Target, an acylphosphatase from Alphaproteobacteria: MSDQTTAMIVNVTGRVQGVGFRAWTKSEAEARGLSGWVRNEPDGSVSALIEGPGAQVATMLKALEKGPRAARVKDVRAIAGAETETPGFRVLEEG

Starting nanobody (VHH): EVQLVESGGGLVQPGGSLTLSCAASGFTFSKAVFAWYRQAPGKKRELVAGIDTRSPPRYMDSVKGRFTISRDNAKNSVYLQMNSLRAEDTAVYYCAAFEVEGDTLLLYWGQGTLVTVSS

Backbone model:
């Protein structure tokens, strides 16, 4: 049970594909108990759904601003997202 | 104290239009991200439209071309213009705001406004 569940759709731009970003995102989300998914987009960005307690979603969004060591994040845009029905965090095939 | 107050809901016939308003106070409006959600009876709350500070608005496919989200920073208000309404648009509509406070992202909800689309 969570006190306050927040779901956000996130788009991350910069040098973010081919640098372990999706695997890193899954690991960070799982460490925070967050549900959702992450995938590469055809335009070179990474998209994610991040869902869970609001405080953990906030720290996840802040972590995405930095990304893994090899990444060079230019921008993180977040907008409200639809809650998922599936617990857990998944790496999806490219869109 | 943060407050989001929705208004503009009501009974409307199919094909009609309504404008929903969300008056916000208690935080820095110009830096916040806003969204409209709706919840129909017996269904989960679903995202309708979202607006941030920089990007074009985002819409769910089922409302795209019919609904327009906008914001007026001078009036601390967010709007949802709903055109070509259909029975399936019947729901309670909620305004939501996302505010960054230091290292925390806070989510605020309004109390909702009922939209009924019926003959």

Numbering runs sequentially along each chain. The site combines the target's strand residues Thr6, Met8, Ile9 and Asp75 to Ala80 with a helical stretch from Gly54 to Lys62. Much of it is nonpolar, with charges at Lys62, Asp75 and Arg77.

In the starting binder, CDR3 rests Phe98 against target Thr6, Met8 and Ala80, sets Leu105 against Met8 and Ala58, and pairs Asp103 with Lys62. In CDR2, Arg54 forms a salt bridge with target Asp75, and Arg58 lies on Ile79. Framework residues Tyr37 and Leu47 cover target Ala80 and Gly81. All structures and binding effects described here are computed, not measured at the bench.

The first mutant, S55D/D103Y, is predicted to be damaging. In the parent, Ser55 only grazes target Arg77, while Asp103 has its salt bridge to target Lys62. Tyrosine cannot keep that charge pair, but the mutant has no reliable pose, and either mutation could be responsible.

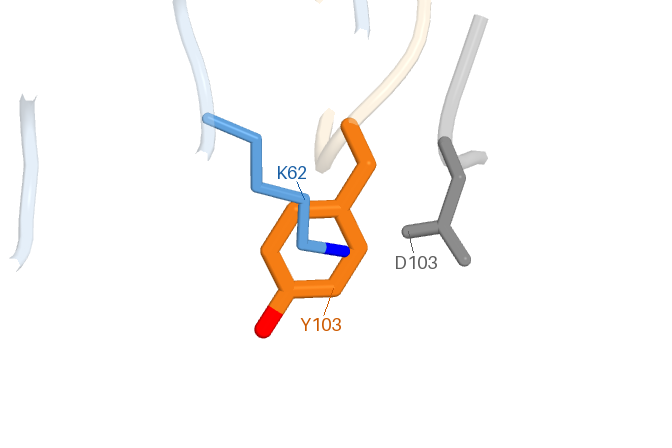
D103Y overlaid on the parent's pose near target Lys62, with the old side chain gray, the new one orange and target residues blue. Throughout, dashed lines are the polar contacts of just the one model drawn; a bond that most other predictions lack is treated as absent in the text.

With A35Q/R58I, predicted affinity decreases sharply. Binder Ala35, in CDR1, just reaches target Ala80, so glutamine may be too large there, while isoleucine may not reach target Ile79 as Arg58 does. No dependable pose emerges, and the two effects cannot be separated.

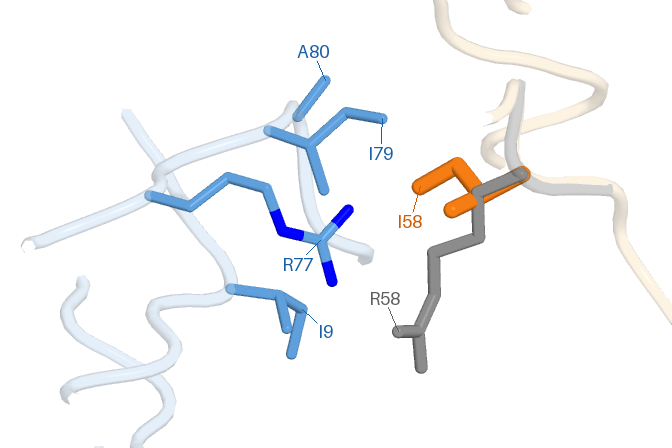
R58I overlaid on the parent's pose, with target Ile9, Arg77, Ile79 and Ala80.

D52M/F98W is predicted to be severely damaging. The parent's Asp52, in CDR2, brushes target Arg77 and Ala78, and its Phe98 sits on the strands. Removing the charge or enlarging the ring could each explain why the mutant cannot be placed with confidence.

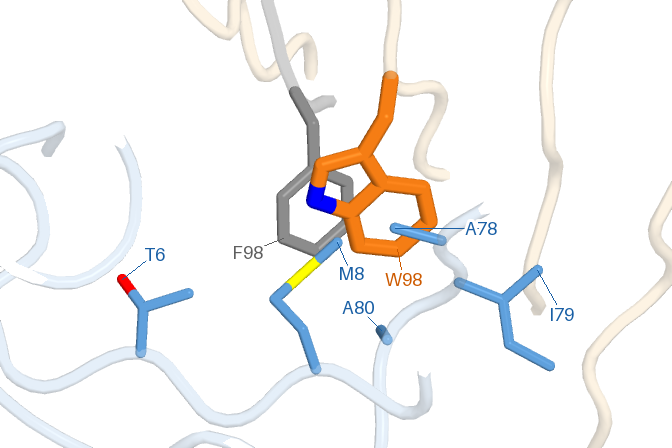
F98W with target Thr6, Met8, Ala78, Ile79 and Ala80.

D52Q alone brings a large decrease in predicted affinity and leaves no convincing pose. Binder Asp52 therefore matters more than its light contacts suggest, probably because a short, acidic side chain suits the space beside target Arg77.

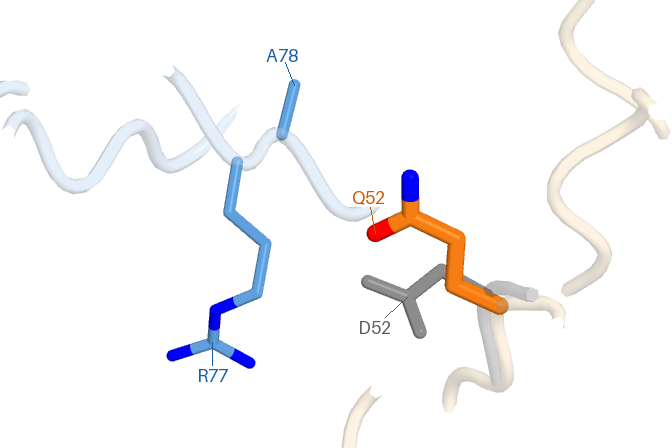
D52Q overlaid on the parent's pose, beside target Arg77 and Ala78.

R54H/L107Q is predicted to be tolerated, with no clear gain. Binder His54 gives up the salt bridge to target Asp75. In CDR3, Gln107 touches and hydrogen-bonds to target Thr6, replacing Leu107's backbone bond to target Gln4. Binder Phe98 and Leu105 also lose some strand packing. The new contacts may offset these losses, and the starting design remains the parent.

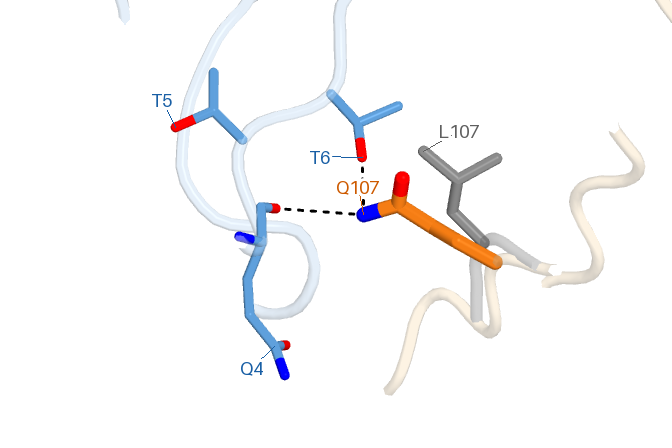
L107Q with target Gln4, Thr5 and Thr6.

With V100I/L106F, both in CDR3, predicted affinity increases, and this mutant becomes the parent. Neither original residue has a steady target contact. Ile100 now just reaches target Leu61, Phe106 still has no stable partner, and binder Asp103 loses its salt bridge. These contacts do not readily explain the gain, which belongs to the pair.

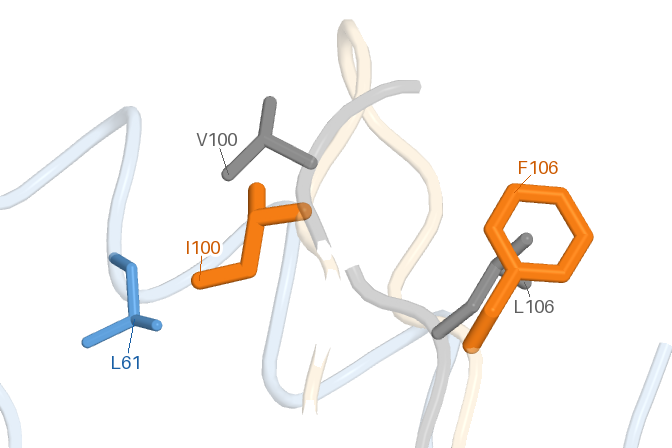
V100I/L106F with target Leu61.

D52W is predicted to be very damaging. In this parent Asp52 lies against target Ile79, whereas the mutant has no trustworthy pose. Like glutamine and methionine, tryptophan is both larger and uncharged, so size, charge or both may matter.

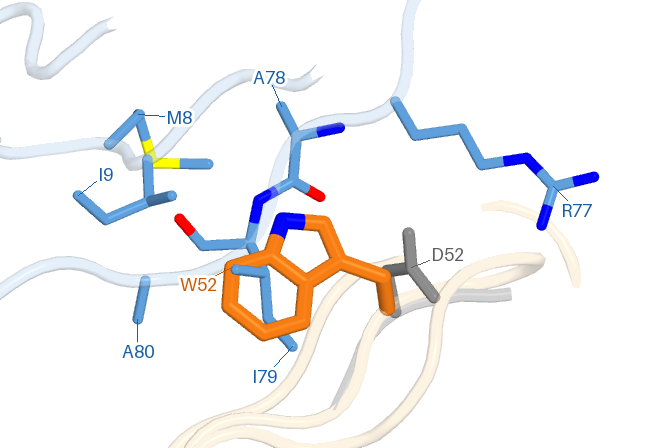
D52W overlaid on the parent's pose, with target Met8, Ile9 and Arg77 to Ala80.

For R58Q, predicted affinity decreases. Binder Arg58 now lies across target Ile9 and Ile79, and the pose becomes uncertain without it. Arginine's long aliphatic stem can cover nonpolar surface, which the shorter glutamine probably does less well.

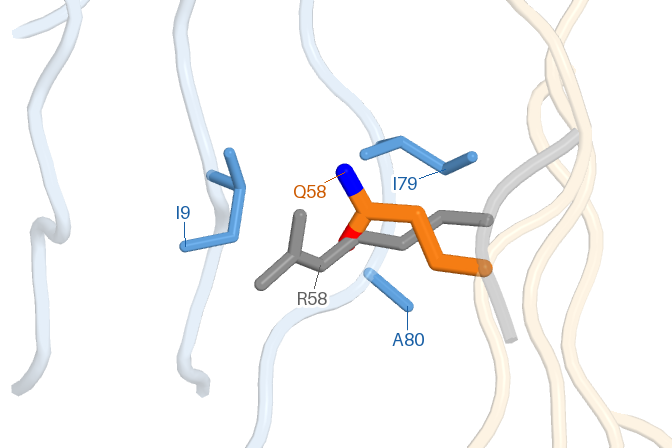
R58Q with target Ile9, Ile79 and Ala80.

L105I leaves predicted affinity essentially unchanged. The parent's Leu105 contacts target Thr6 and Gly54. Isoleucine keeps both, adding Val57, Ala58 and a backbone hydrogen bond to Gly54. Elsewhere, binder Val33 reaches target Met8, and binder Asp103 regains its salt bridge. The extra contacts bring no clear benefit, and the mutation is not kept.

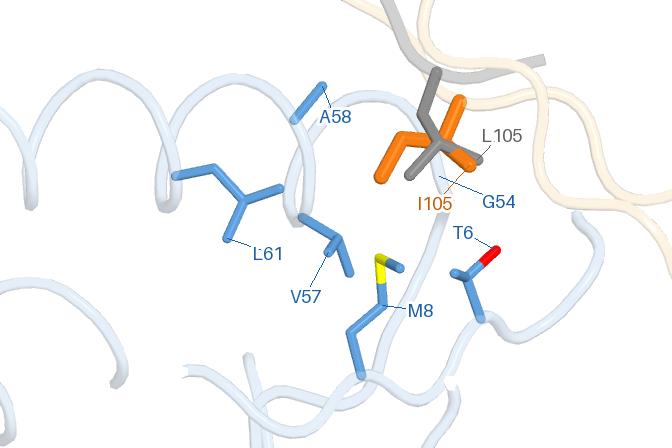
L105I with target Thr6, Met8, Gly54, Val57, Ala58 and Leu61.

L105W causes a steep decrease in predicted affinity. Binder Leu105 fits between the target's strand at Thr6 and its helix at Gly54. The mutant has no reliable pose, plausibly because an indole is too bulky for that space.

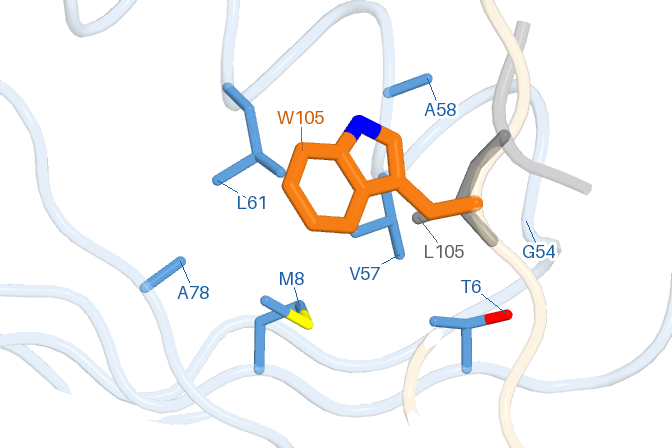
L105W with target Thr6, Met8, Ala78 and helix residues including Gly54.

F98L is predicted to be strongly damaging. Binder Phe98 spans target Thr6, Met8 and Ala80, and with leucine the complex is no longer well defined. Hydrophobicity alone seems insufficient. The site may need a phenyl ring's size and shape, which would also fit the earlier double mutant containing tryptophan.

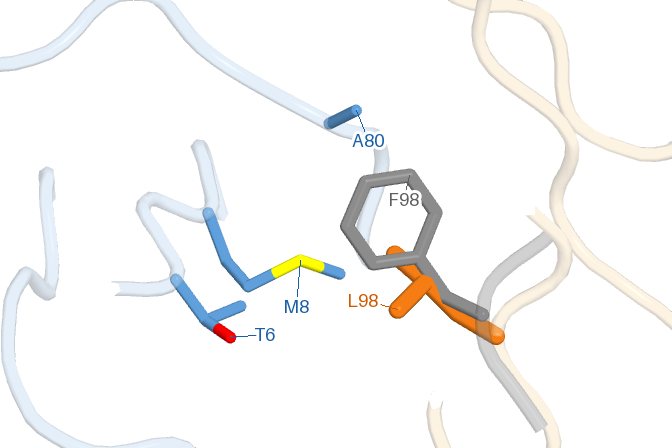
F98L with target Thr6, Met8 and Ala80.

P57T, in CDR2, is predicted to be advantageous and is carried forward. Pro57 has no lasting target contact, and threonine only brushes target Ile79, but binder Asp52 gains a salt bridge to target Arg77. Removing the proline may let the loop position that aspartate better.

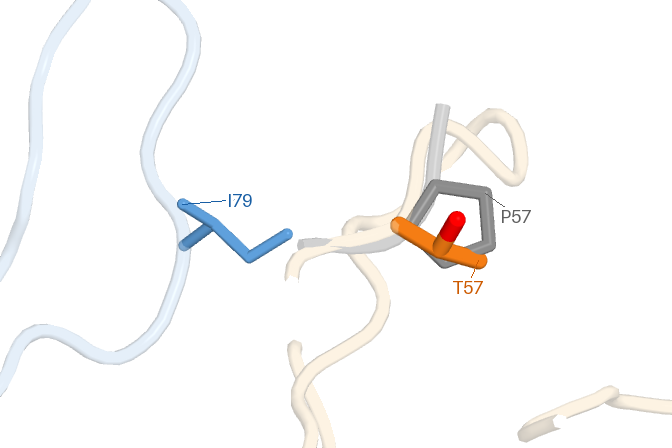
P57T beside target Ile79.

With P56G, predicted affinity increases greatly, giving a new parent. Proline and glycine both make only glancing contact with target Arg77 and Ile79, so contacts do not account for the difference. Glycine allows backbone angles that proline forbids, which may relieve strain in CDR2.

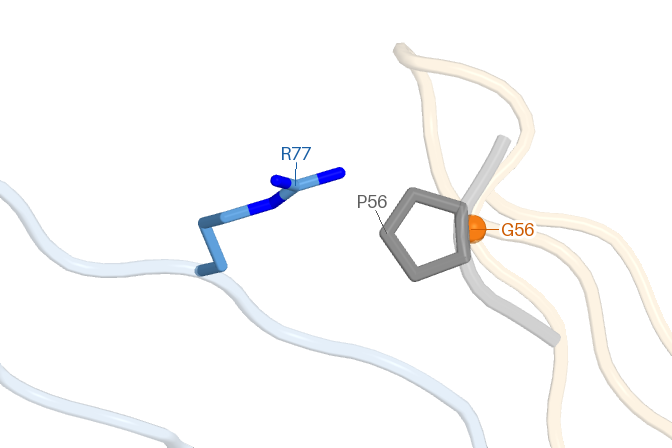
P56G beside target Arg77.

F34L/E101I is predicted to be neutral and is not retained. Neither position, in CDR1 and CDR3 respectively, engages the target steadily before or after. Binder Val33, Asp103 and Trp109 pick up contacts with target Met8, Thr59 and Gln4, in that order, to no evident advantage.

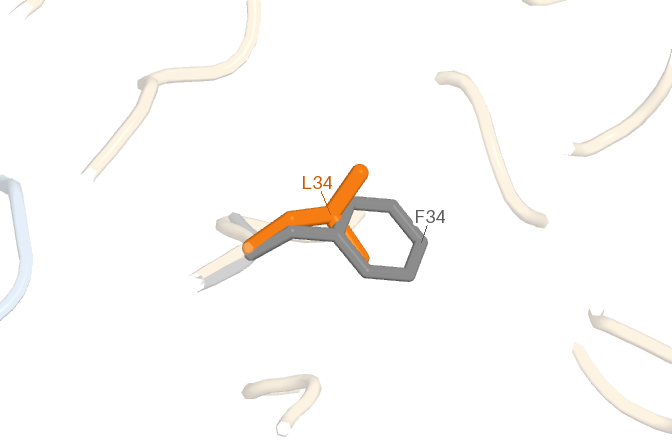
F34L, with no target residue close enough to draw.

V33I makes little difference to predicted affinity. The parent's Val33, in CDR1, rests on target Ile79, and isoleucine extends that contact to Ala78. There appears to be room for another carbon but little reward for it, so valine stays.

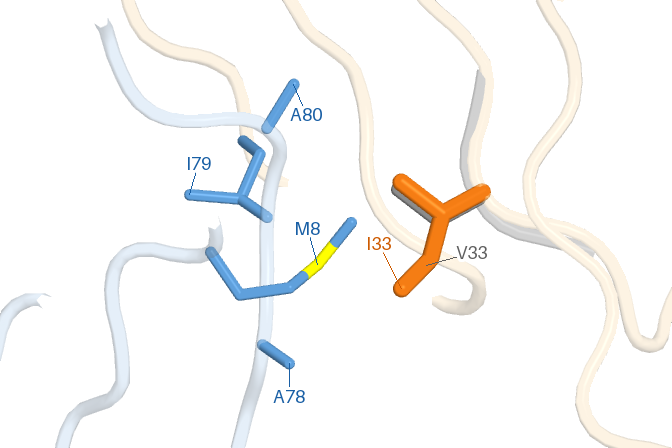
V33I with target Met8, Ala78, Ile79 and Ala80.

R58K/D103G is predicted to be tolerated, without improving on the parent. Binder Lys58 keeps target Ile79 but loses Ile9, suggesting that another long, basic side chain can stand in for arginine. Binder Gly103 forfeits the salt bridge to target Lys62, present again in this parent, and only skims Ala55 and Ala58. Binder Leu105 gains contact with target Val57. Neither mutation is kept.

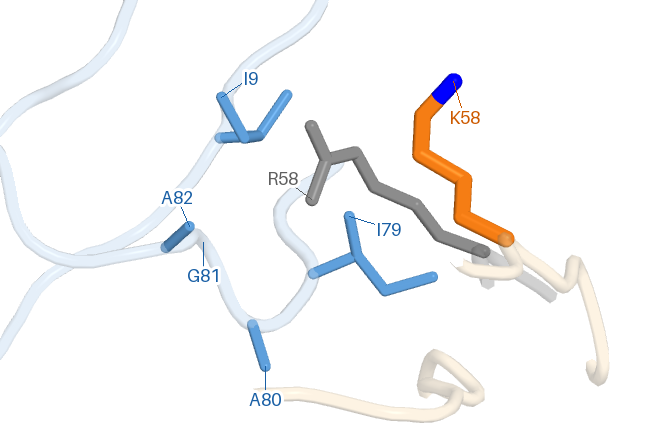
R58K with target Ile9 and Ile79 to Ala82.

L105I, made on the current parent, is again predicted to be neutral. Here Leu105 already has the backbone hydrogen bond to target Gly54. Isoleucine preserves it and trades target Met8 for Val57 and Ala58, while binder Val33 picks up Met8. The two isomers seem to fill the space comparably, and leucine remains.

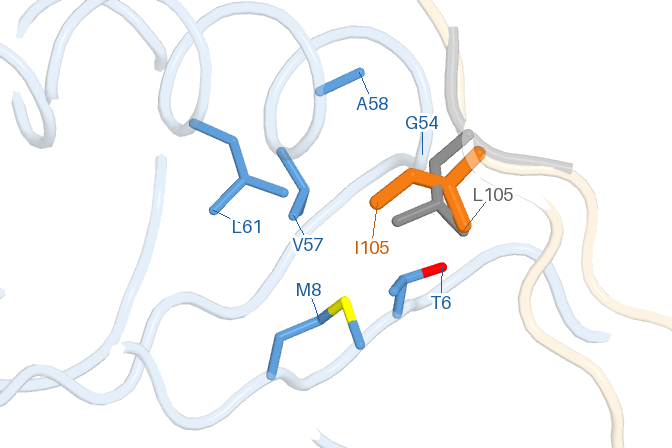
L105I with target Thr6, Met8, Gly54, Val57, Ala58 and Leu61.

The best design carries P56G/P57T/V100I/L106F. Its interface is confidently modelled, and its predicted binding is far better than that of the starting nanobody.

Final sequence: EVQLVESGGGLVQPGGSLTLSCAASGFTFSKAVFAWYRQAPGKKRELVAGIDTRSGTRYMDSVKGRFTISRDNAKNSVYLQMNSLRAEDTAVYYCAAFEIEGDTLFLYWGQGTLVTVSS

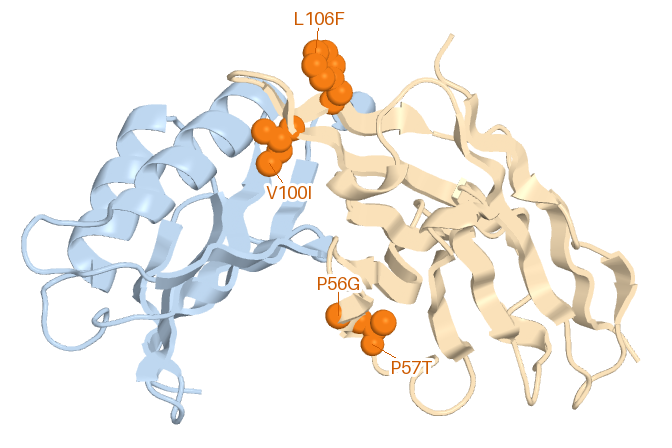
The final complex, with the target pale blue, the binder pale orange and side chains that differ from the start as orange spheres.

Against this target, the predictions favor a binder that covers the largely nonpolar strand surface with closely sized side chains. That means phenylalanine at binder position 98, over target Thr6, Met8 and Ala80, and leucine or isoleucine at 105, between strand and helix. Position 58 appears to need a long, basic residue on target Ile79, and position 52 an aspartate beside target Arg77. Binder Leu47, Thr104 and valine or isoleucine at 33 complete the packing.

The predictions also favor Gly56 and Thr57 over the CDR2 prolines, and Ile100 together with Phe106, although these residues make little direct contact. The salt bridges from binder Arg54 and Asp103 look negotiable, since each is lost in a tolerated double mutant. The changes to avoid are a larger, uncharged residue at 52, glutamine at 58, leucine at 98 and tryptophan at 105.